# Exploring a minibinder against a PH domain-containing protein

Our target is a PH domain-containing protein from Gnathostomata.

Target sequence: RTAALKEGVLEKRSDGLLQLWKKKRCILTEEGLLLAPPKQPQPGPPAAEPPAAKSKELHFSRMKTVDCVERKGKYVYFTVVMAEGKEIDFRGPQEQGWNAEITLQLVQYKNRQAILAVKSTRQKQQHLVQQHPGHRLRSASNSA

Starting binder sequence: NERIIEEFERDYALIFKIVQESYRMLYDQIIRRMRRAVRRRGELSEDEARSIYREAQMLFEYLRKQFKKLFEFLSEEFAEELRRAEERQ

Modelled complex:
Amino acid sequence: RTAALKEGVLEKRSDGLLQLWKKKRCILTEEGLLLAPPKQPQPGPPAAEPPAAKSKELHFSRMKTVDCVERKGKYVYFTVVMAEGKEIDFRGPQEQGWNAEITLQLVQYKNRQAILAVKSTRQKQQHLVQQHPGHRLRSASNSA
Amino acid sequence: NERIIEEFERDYALIFKIVQESYRMLYDQIIRRMRRAVRRRGELSEDEARSIYREAQMLFEYLRKQFKKLFEFLSEEFAEELRRAEERQ
Repeated sequence: RTAALKEGVLEKRSDGLLQLWKKKRCILTEEGLLLAPPKQPQPGPPAAEPPAAKSKELHFSRMKTVDCVERKGKYVYFTVVMAEGKEIDFRGPQEQGWNAEITLQLVQYKNRQAILAVKSTRQKQQHLVQQHPGHRLRSASNSA
Repeated sequence: NERIIEEFERDYALIFKIVQESYRMLYDQIIRRMRRAVRRRGELSEDEARSIYREAQMLFEYLRKQFKKLFEFLSEEFAEELRRAEERQ
């Protein structure tokens, strides 16, 4: 269920003033985009590997859109926009279609959530009607 | 009976909102891509236009298939509720 749908190397723009592009191993799943450190092809450990080399997840529940910014040379530049407004800039090989694939999986995620919401709402309303005829959960539906 | 209709009205509204938002997202992505290309060069090249068109076609067809599944799901739920209402009469 968390199976990798697409794997590859993308470059993520750093947050600093230098705006450096750093390679990230990216794994697209049904739940989001995972950012992992690059593979270590060398047999020995790196001499100065920082402890902050953790995987990071851009989960679809917090993702708003994917903007294709520019196609230049062999790269596509795109931005993942998170619901709170945070933007993460990427670039990757144009032929791999990362921005399109992420967009498609985001839509599929939203569709699955809609199906679950419909099923959950109908079960709650049927259950509530049988237990408390005439009672409505108006105040509960206003919490958003 | 009236409750069943109200439930499906709410479910249809939810699904319709998701369909609208998804098509809007893709439309906006395509338009912004075209605008950036024109802004950079003063025009949209034939190769860029063809590439954007092909990608848009593929994405919209994919959306159409996904939304067909959503509406089939809701139609099946509605049919089941109507069948249960007939059993009560």

Every structure and outcome we discuss is a computed prediction rather than a measurement, and real binding may differ.

## 1. p.Arg33Met, p.Arg36Phe, p.Leu70Trp, p.Glu77Gln

We begin with p.Arg33Met, p.Arg36Phe, p.Leu70Trp and p.Glu77Gln, and this variant underperforms the starting design in silico. Originally, binder Arg33 and Arg36 rest against the target's strand residues Cys68, Val69 and Arg71. On binder helix 2, Leu70 meets target Ile115, and Glu77 forms a salt bridge with target Arg122.

The variant cannot be placed reliably, so lost charge and added bulk are only possible causes. The starting design remains our reference, the best design so far, on which each new variant is built.

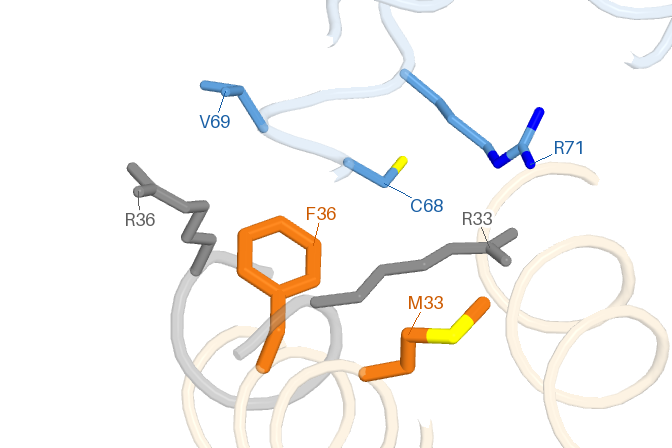
Substitutions p.Arg36Phe and p.Arg33Met are laid onto the earlier pose, with old side chains gray, new ones orange, and target Cys68, Val69 and Arg71 blue. Throughout, dashed lines are the polar contacts of just the one model drawn; a bond that most other predictions lack is treated as absent in the text.

## 2. p.Ser22Asn

A single substitution in helix 1, p.Ser22Asn, is predicted to boost binding greatly. The serine only grazes target Val107, whereas the asparagine settles against it. Presumably the longer side chain fills space that serine leaves open, while staying polar. Binder Ile18 loses its contact with target Ala114, which does not prevent the gain. This variant becomes the reference.

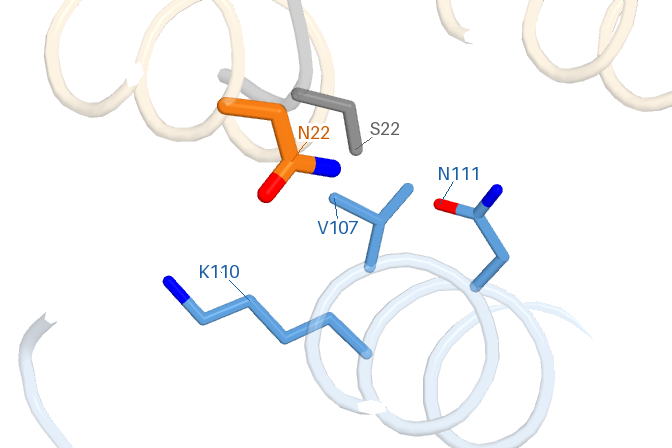
Here is p.Ser22Asn beside target Val107, Lys110 and Asn111.

## 3. p.Arg3Tyr, p.Glu6Leu, p.Met25Gln, p.Leu63Trp

With p.Arg3Tyr, p.Glu6Leu, p.Met25Gln and p.Leu63Trp, the modelled interface deteriorates sharply. Binder Arg3 and Glu6 have little or no contact in the reference, but Met25 lies against target Thr65 and Leu106, and Leu63 against target Val107. A polar glutamine or a bulky tryptophan could disturb this largely hydrophobic patch. Without a dependable pose we cannot tell, and we keep the reference.

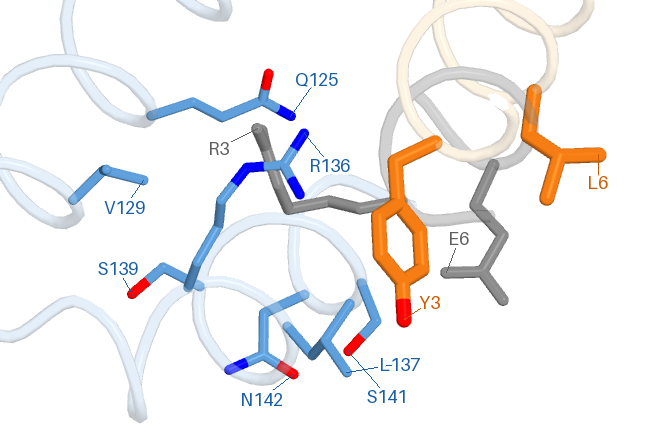
We see p.Arg3Tyr and p.Glu6Leu with target residues including Gln125, Val129 and Arg136.

## 4. p.Glu55Gln

Next, p.Glu55Gln leaves predicted binding about the same. The glutamate, on binder helix 2, pairs with target Arg71, while neutral glutamine finds no lasting partner. Elsewhere, binder Ser51 gains a hydrogen bond to that arginine, Ile18 regains target Ala114, and Leu63 loses target Val107. The salt bridge seems either dispensable or compensated for, and the reference stands.

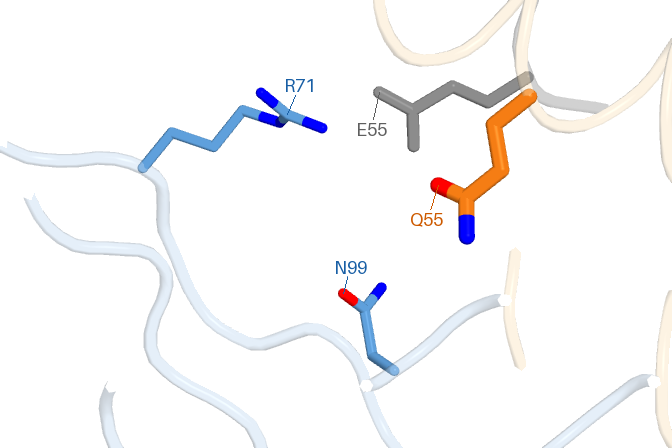
This view shows p.Glu55Gln with target Arg71 and Asn99.

## 5. p.Glu81Ala

The p.Glu81Ala variant performs on a par with the reference in silico. Binder Glu81 only brushes target Arg122 in the reference, so there is probably little to lose when alanine drops that contact. Binder Arg10, Ile15 and Ile18 pick up target Thr121, Val118 and Ala114, respectively, without a net benefit. We retain Glu81.

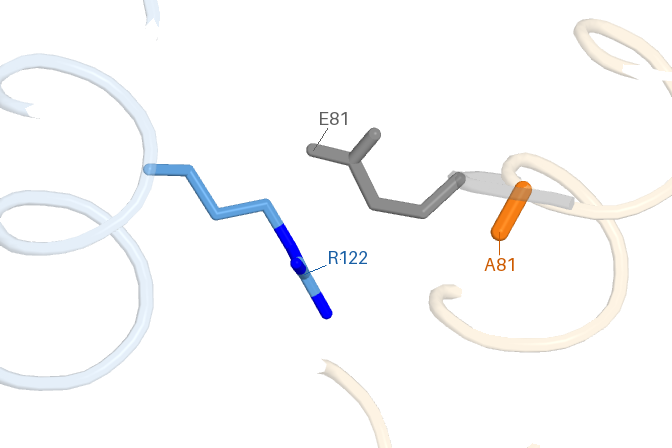
Target Arg122 appears alongside p.Glu81Ala.

## 6. p.Glu6Tyr, p.Arg40Val, p.Leu63Ile, p.Leu70Asn

Together, p.Glu6Tyr, p.Arg40Val, p.Leu63Ile and p.Leu70Asn are predicted to destabilize the complex severely. Binder position 6 stays out of steady contact. Val40 gives up the arginine's salt bridge to target Glu70 and its hydrogen bond to the backbone of target Val69. Ile63 scarcely reaches target Val107, and Asn70 loses target Asn111 while setting a polar amide against hydrophobic target Ile115.

Binder Phe73 also lets go of target Ile115 and Val118. The losses plausibly outweigh new contacts elsewhere, such as binder Phe8 with target Arg122. Nothing is carried forward.

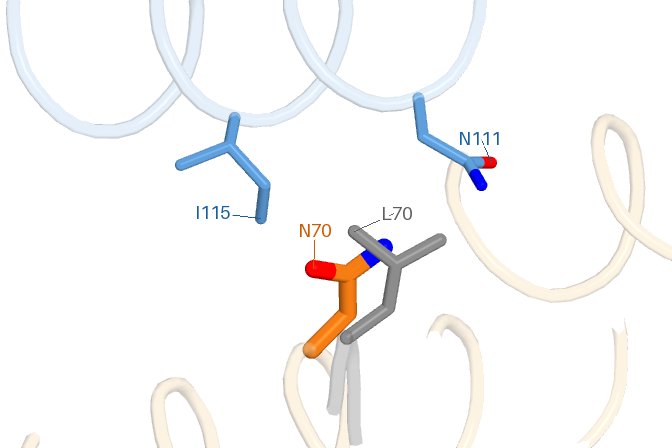
Here p.Leu70Asn is drawn with target Asn111 and Ile115.

## 7. p.Glu7Gln, p.Asp11Leu, p.Ile18Val, p.Arg40Asn

Combining p.Glu7Gln, p.Asp11Leu, p.Ile18Val and p.Arg40Asn, all in helix 1, is predicted to diminish binding. Binder Gln7 and Leu11 still touch target Gln125 and Val118, respectively, but their salt bridges to target Arg122 are gone. Asn40 loses the hold on target Val69 and Glu70, while Val18 keeps target Lys110 and adds Ala114. Lost charge pairing is a reasonable explanation, though no substitution is isolated. We stay with the reference.

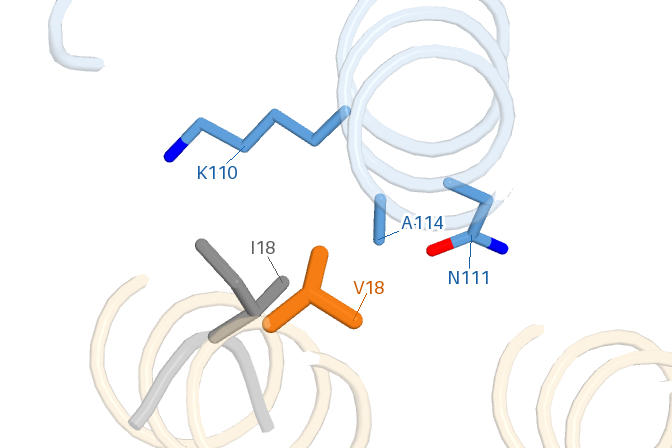
Target Lys110, Asn111 and Ala114 are shown with p.Ile18Val.

## 8. p.Glu6Ser, p.Glu7Gln, p.Arg36Val, p.Gln66His

The variant carrying p.Glu6Ser, p.Glu7Gln, p.Arg36Val and p.Gln66His underperforms by a wide margin in silico. In the reference, binder Glu6 and Gln66 contribute little contact, Glu7 pairs with target Arg122, and Arg36 leans on target Val69. Valine is much shorter than arginine and less suited to a helix, which makes position 36 a suspect. No trustworthy arrangement emerges to check this, and we set the variant aside.

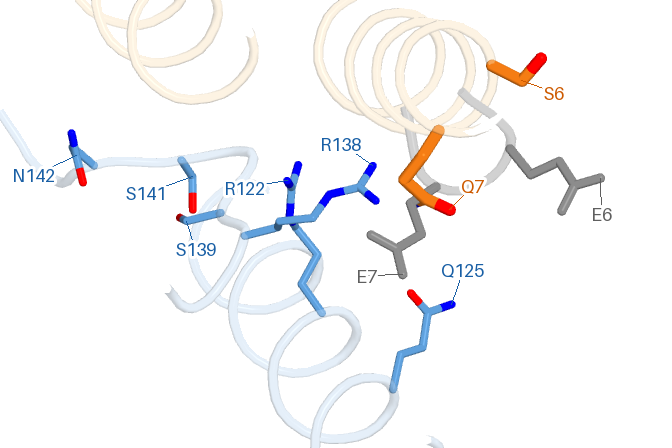
We see p.Glu7Gln and p.Glu6Ser with target residues including Arg122 and Gln125.

## 9. p.Arg33Phe, p.Arg40Gln, p.Glu55Tyr, p.Tyr62Trp

Now take p.Arg33Phe, p.Arg40Gln, p.Glu55Tyr and p.Tyr62Trp: the modelled interface deteriorates dramatically. Replacing binder Arg33 could relieve repulsion from target Arg71, but the variant also removes the charges that pair with target Glu70 and Arg71. Binder Tyr62 fits against target Leu104, Val107 and Gln108, hydrogen bonding to the last, and a larger ring may not fit there. The variant's placement is too uncertain to say, and the reference is unchanged.

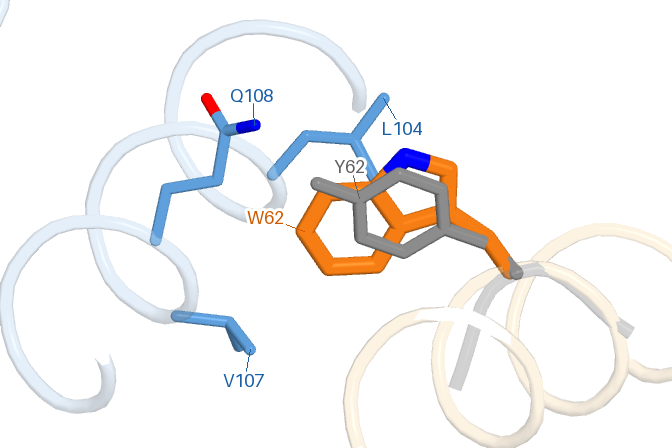
This close-up shows p.Tyr62Trp with target Leu104, Val107 and Gln108.

## 10. p.Arg36Phe

On its own, p.Arg36Phe is predicted to diminish binding drastically. Binder Arg36 lies along target Val69, on a stretch that also carries acidic Asp67 and Glu70, and with phenylalanine the binder has no convincing position. We can infer that a flexible, positive side chain suits this surface better than a rigid, neutral ring. This may also have contributed to the result of variant 1. Arg36 stays.

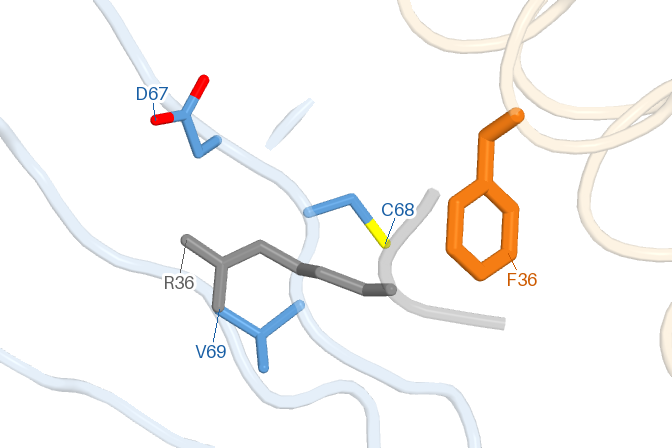
Laid onto the earlier pose, p.Arg36Phe appears with target Asp67, Cys68 and Val69.

## 11. p.Arg3Ser, p.Asn22Tyr, p.Met25His, p.Phe73Val

The set p.Arg3Ser, p.Asn22Tyr, p.Met25His and p.Phe73Val is predicted to destabilize the complex greatly. No reliable pose results, so we reason from the old contacts. Binder Arg3 is peripheral, but Tyr22 may crowd target Val107, and His25 may match target Thr65 and Leu106 less well than flexible methionine. Val73 probably cannot span target Ile115, Val118 and Lys119 as phenylalanine does. We adopt none of them.

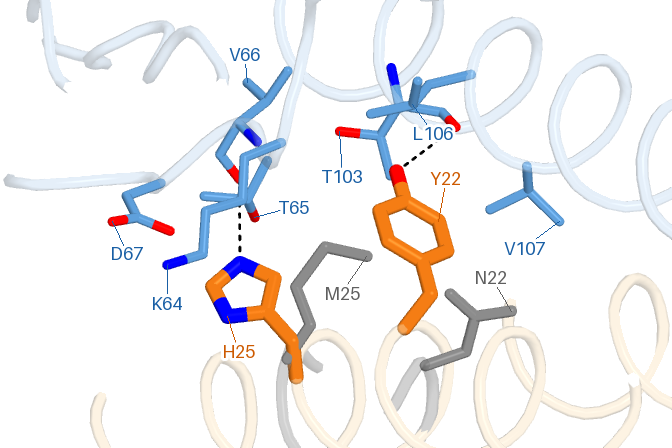
Here are p.Met25His and p.Asn22Tyr with target residues including Thr65, Leu106 and Val107.

## 12. p.Glu2Arg, p.Glu7Asn, p.Asp11Val, p.Leu70Met

With p.Glu2Arg, p.Glu7Asn, p.Asp11Val and p.Leu70Met, the binder heavily underperforms in silico. Its Glu2 has no regular partner, whereas Leu70 contacts target Asn111 and Ile115. As in variant 7, the acids at binder positions 7 and 11 disappear together, which again suggests that pairing with target Arg122 matters. The new contacts cannot be read with confidence, and the reference holds.

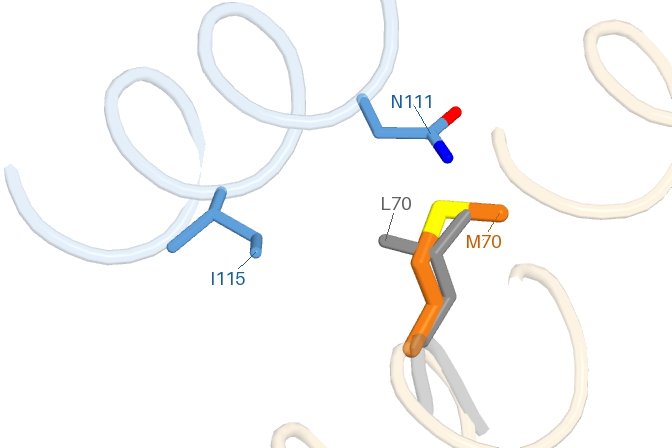
On the earlier design's pose, p.Leu70Met is shown with target Asn111 and Ile115.

## 13. p.Arg84Glu

Reversing a charge with p.Arg84Glu makes no appreciable difference to predicted binding. Near the end of binder helix 2, the arginine skims target Gln126, and the glutamate forms a hydrogen bond with it. Binder Ile18 also recovers target Ala114. A hydrogen bond at the rim may be worth little because water competes for it. We keep the reference.

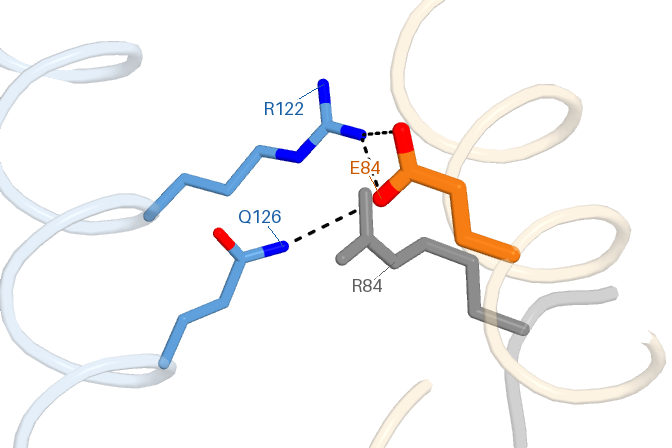
Target Arg122 and Gln126 accompany p.Arg84Glu.

## 14. p.Glu6Asp

After p.Glu6Asp, the modelled interface is about as good as before. Neither acid engages the target consistently from this early position in helix 1, so the result is unsurprising. Once more, binder Ile18 returns to target Ala114 with no evident benefit, and the substitution is not retained.

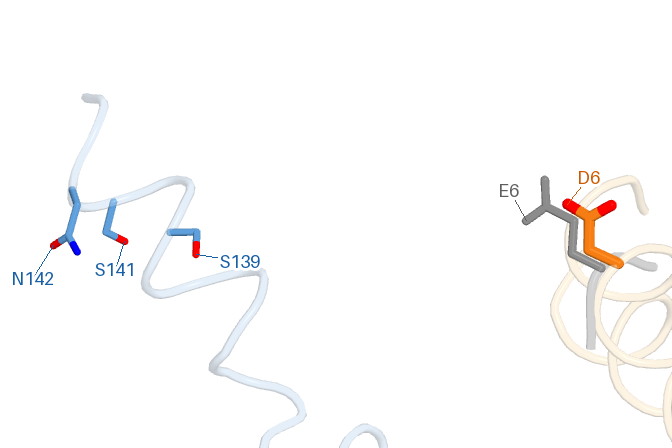
This view places p.Glu6Asp with target Ser139, Ser141 and Asn142.

## 15. p.Glu7Gln, p.Arg10Lys, p.Arg36Phe, p.Leu59Ile

Introducing p.Glu7Gln, p.Arg10Lys, p.Arg36Phe and p.Leu59Ile is predicted to diminish binding steeply. In the reference, binder Glu7 pairs with target Arg122, Arg10 grazes target Thr121, and Arg36 and Leu59 rest on target Val69 and Leu104. The variant has no well-defined placement. Since p.Arg36Phe alone does comparable damage, it could suffice here, and we learn little about the others. The reference remains.

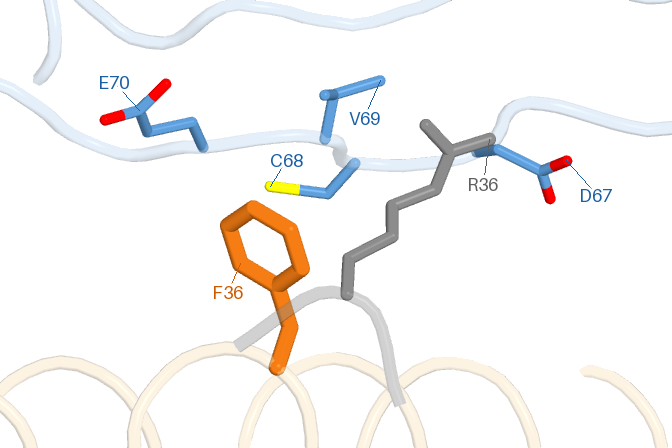
We see p.Arg36Phe with target Asp67, Cys68, Val69 and Glu70.

## 16. p.Arg3Lys, p.Glu7Ala, p.Ile18Val, p.Arg84Asp

The variant with p.Arg3Lys, p.Glu7Ala, p.Ile18Val and p.Arg84Asp outperforms the reference in silico. Binder Lys3 and Ala7 make no persistent contact, so position 7 surrenders its salt bridge to target Arg122, but Asp84 now supplies one from helix 2. Binder Val18 touches target Ala114 as well as Lys110, and binder Arg10 settles onto target Thr121.

Relocating the acid may help, as may the valine's fit. Yet Val18 also occurs in variant 7, which underperforms, and we cannot credit any one substitution. All four enter the new reference.

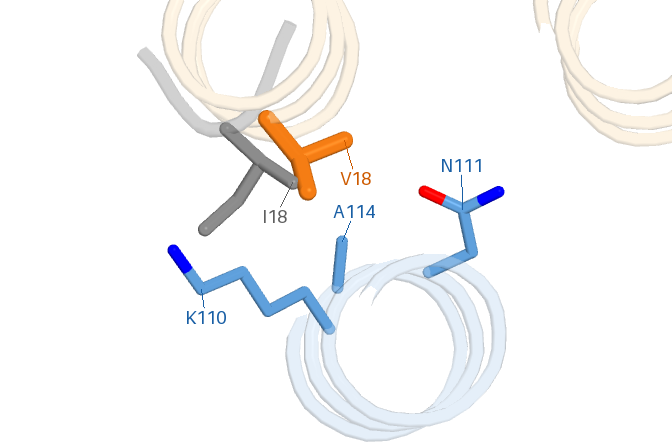
Here p.Ile18Val appears with target Lys110, Asn111 and Ala114.

## 17. p.Leu14Ile, p.Arg32Val, p.Glu55Asn, p.Tyr62Leu

When we add p.Leu14Ile, p.Arg32Val, p.Glu55Asn and p.Tyr62Leu, the modelled interface deteriorates severely. Binder Ile14 keeps target Ala117 and Val118 and adds Ala114, while Asn55 trades the bridge to target Arg71 for contact with Cys68. Val32 loses the salt bridge to target Asp67. Leu62 retains target Leu104 and Val107 but, lacking tyrosine's reach and hydroxyl, loses Gln108.

Binder Arg33 gains hydrogen bonds to the target backbone, but binder Asn22 and Gln29 shed contacts. Because variant 4 tolerates losing the Glu55 bridge, positions 32 and 62 seem the likelier causes. We keep variant 16.

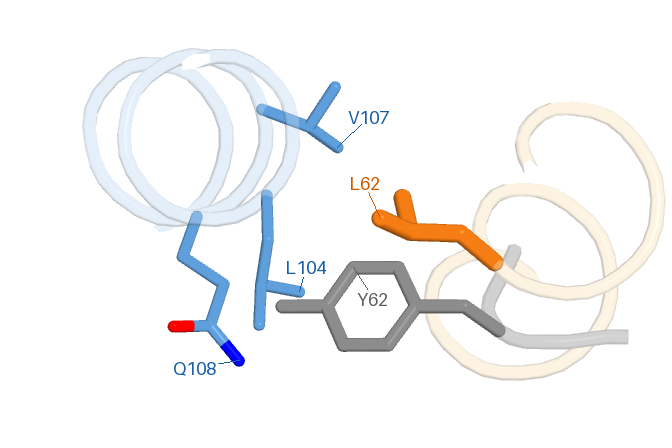
Target Leu104, Val107 and Gln108 are drawn with p.Tyr62Leu.

## 18. p.Leu26Phe, p.Arg33Lys, p.Phe73Pro, p.Glu77Lys

The combination of p.Leu26Phe, p.Arg33Lys, p.Phe73Pro and p.Glu77Lys is predicted to destabilize the complex profoundly. In the reference, binder Leu26 just reaches target Thr103, and Arg33 meets target Cys68. Proline removes the ring covering target Ile115, Val118 and Lys119 and may kink helix 2, while Lys77 puts a positive charge where an acid pairs with target Arg122. With no credible pose, the cause stays unresolved, and the reference stands.

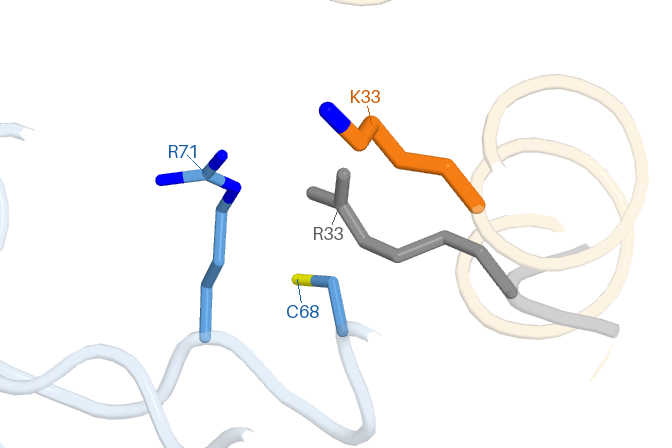
This close-up shows p.Arg33Lys with target Cys68 and Arg71.

## What this target wants from a binder

The best design overall is variant 16, carrying p.Arg3Lys, p.Glu7Ala, p.Ile18Val, p.Ser22Asn and p.Arg84Asp. It far outperforms the starting design in silico, and its interface is confidently predicted.

Final binder sequence: NEKIIEAFERDYALIFKVVQENYRMLYDQIIRRMRRAVRRRGELSEDEARSIYREAQMLFEYLRKQFKKLFEFLSEEFAEELRDAEERQ

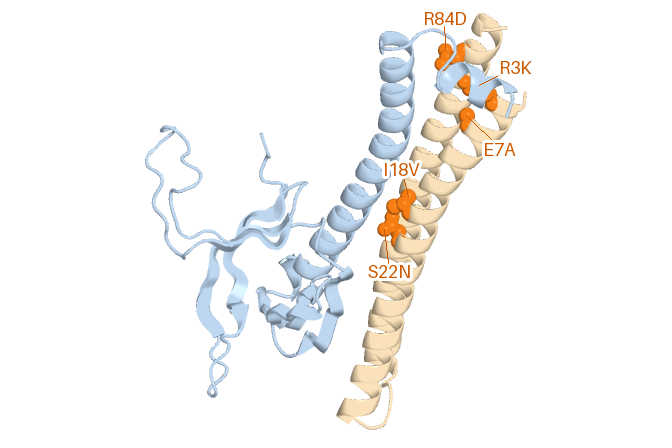
The whole final complex shows the target in pale blue and the binder in pale orange, with side chains that differ from the start as orange spheres.

Along the target's helix, the predictions favor closely fitted, mostly hydrophobic side chains: binder Leu14, Ile15, Val18 and Met25 on helix 1, and Leu59, Tyr62, Leu63, Leu70 and Phe73 on helix 2. Among them sits Asn22, the only substitution to bring a gain by itself, which in the final model touches target Val107 and hydrogen bonds to Asn111.

At the target's strands, they favor long polar and positive side chains. Binder Gln29 hydrogen bonds to target Thr65 and the Val66 backbone, and binder Arg32, Arg36 and Arg40 pair with target Asp67 or Glu70. At the opposite end, target Arg122 calls for acids, supplied here by binder Glu77 and Asp84.

The clearest thing to avoid is phenylalanine at binder position 36. More tentatively, since those substitutions come in groups, the predictions disfavor removing the arginines that face the target's acids, stripping acids from around target Arg122 without replacement, and greatly changing the size or polarity of the central hydrophobic residues.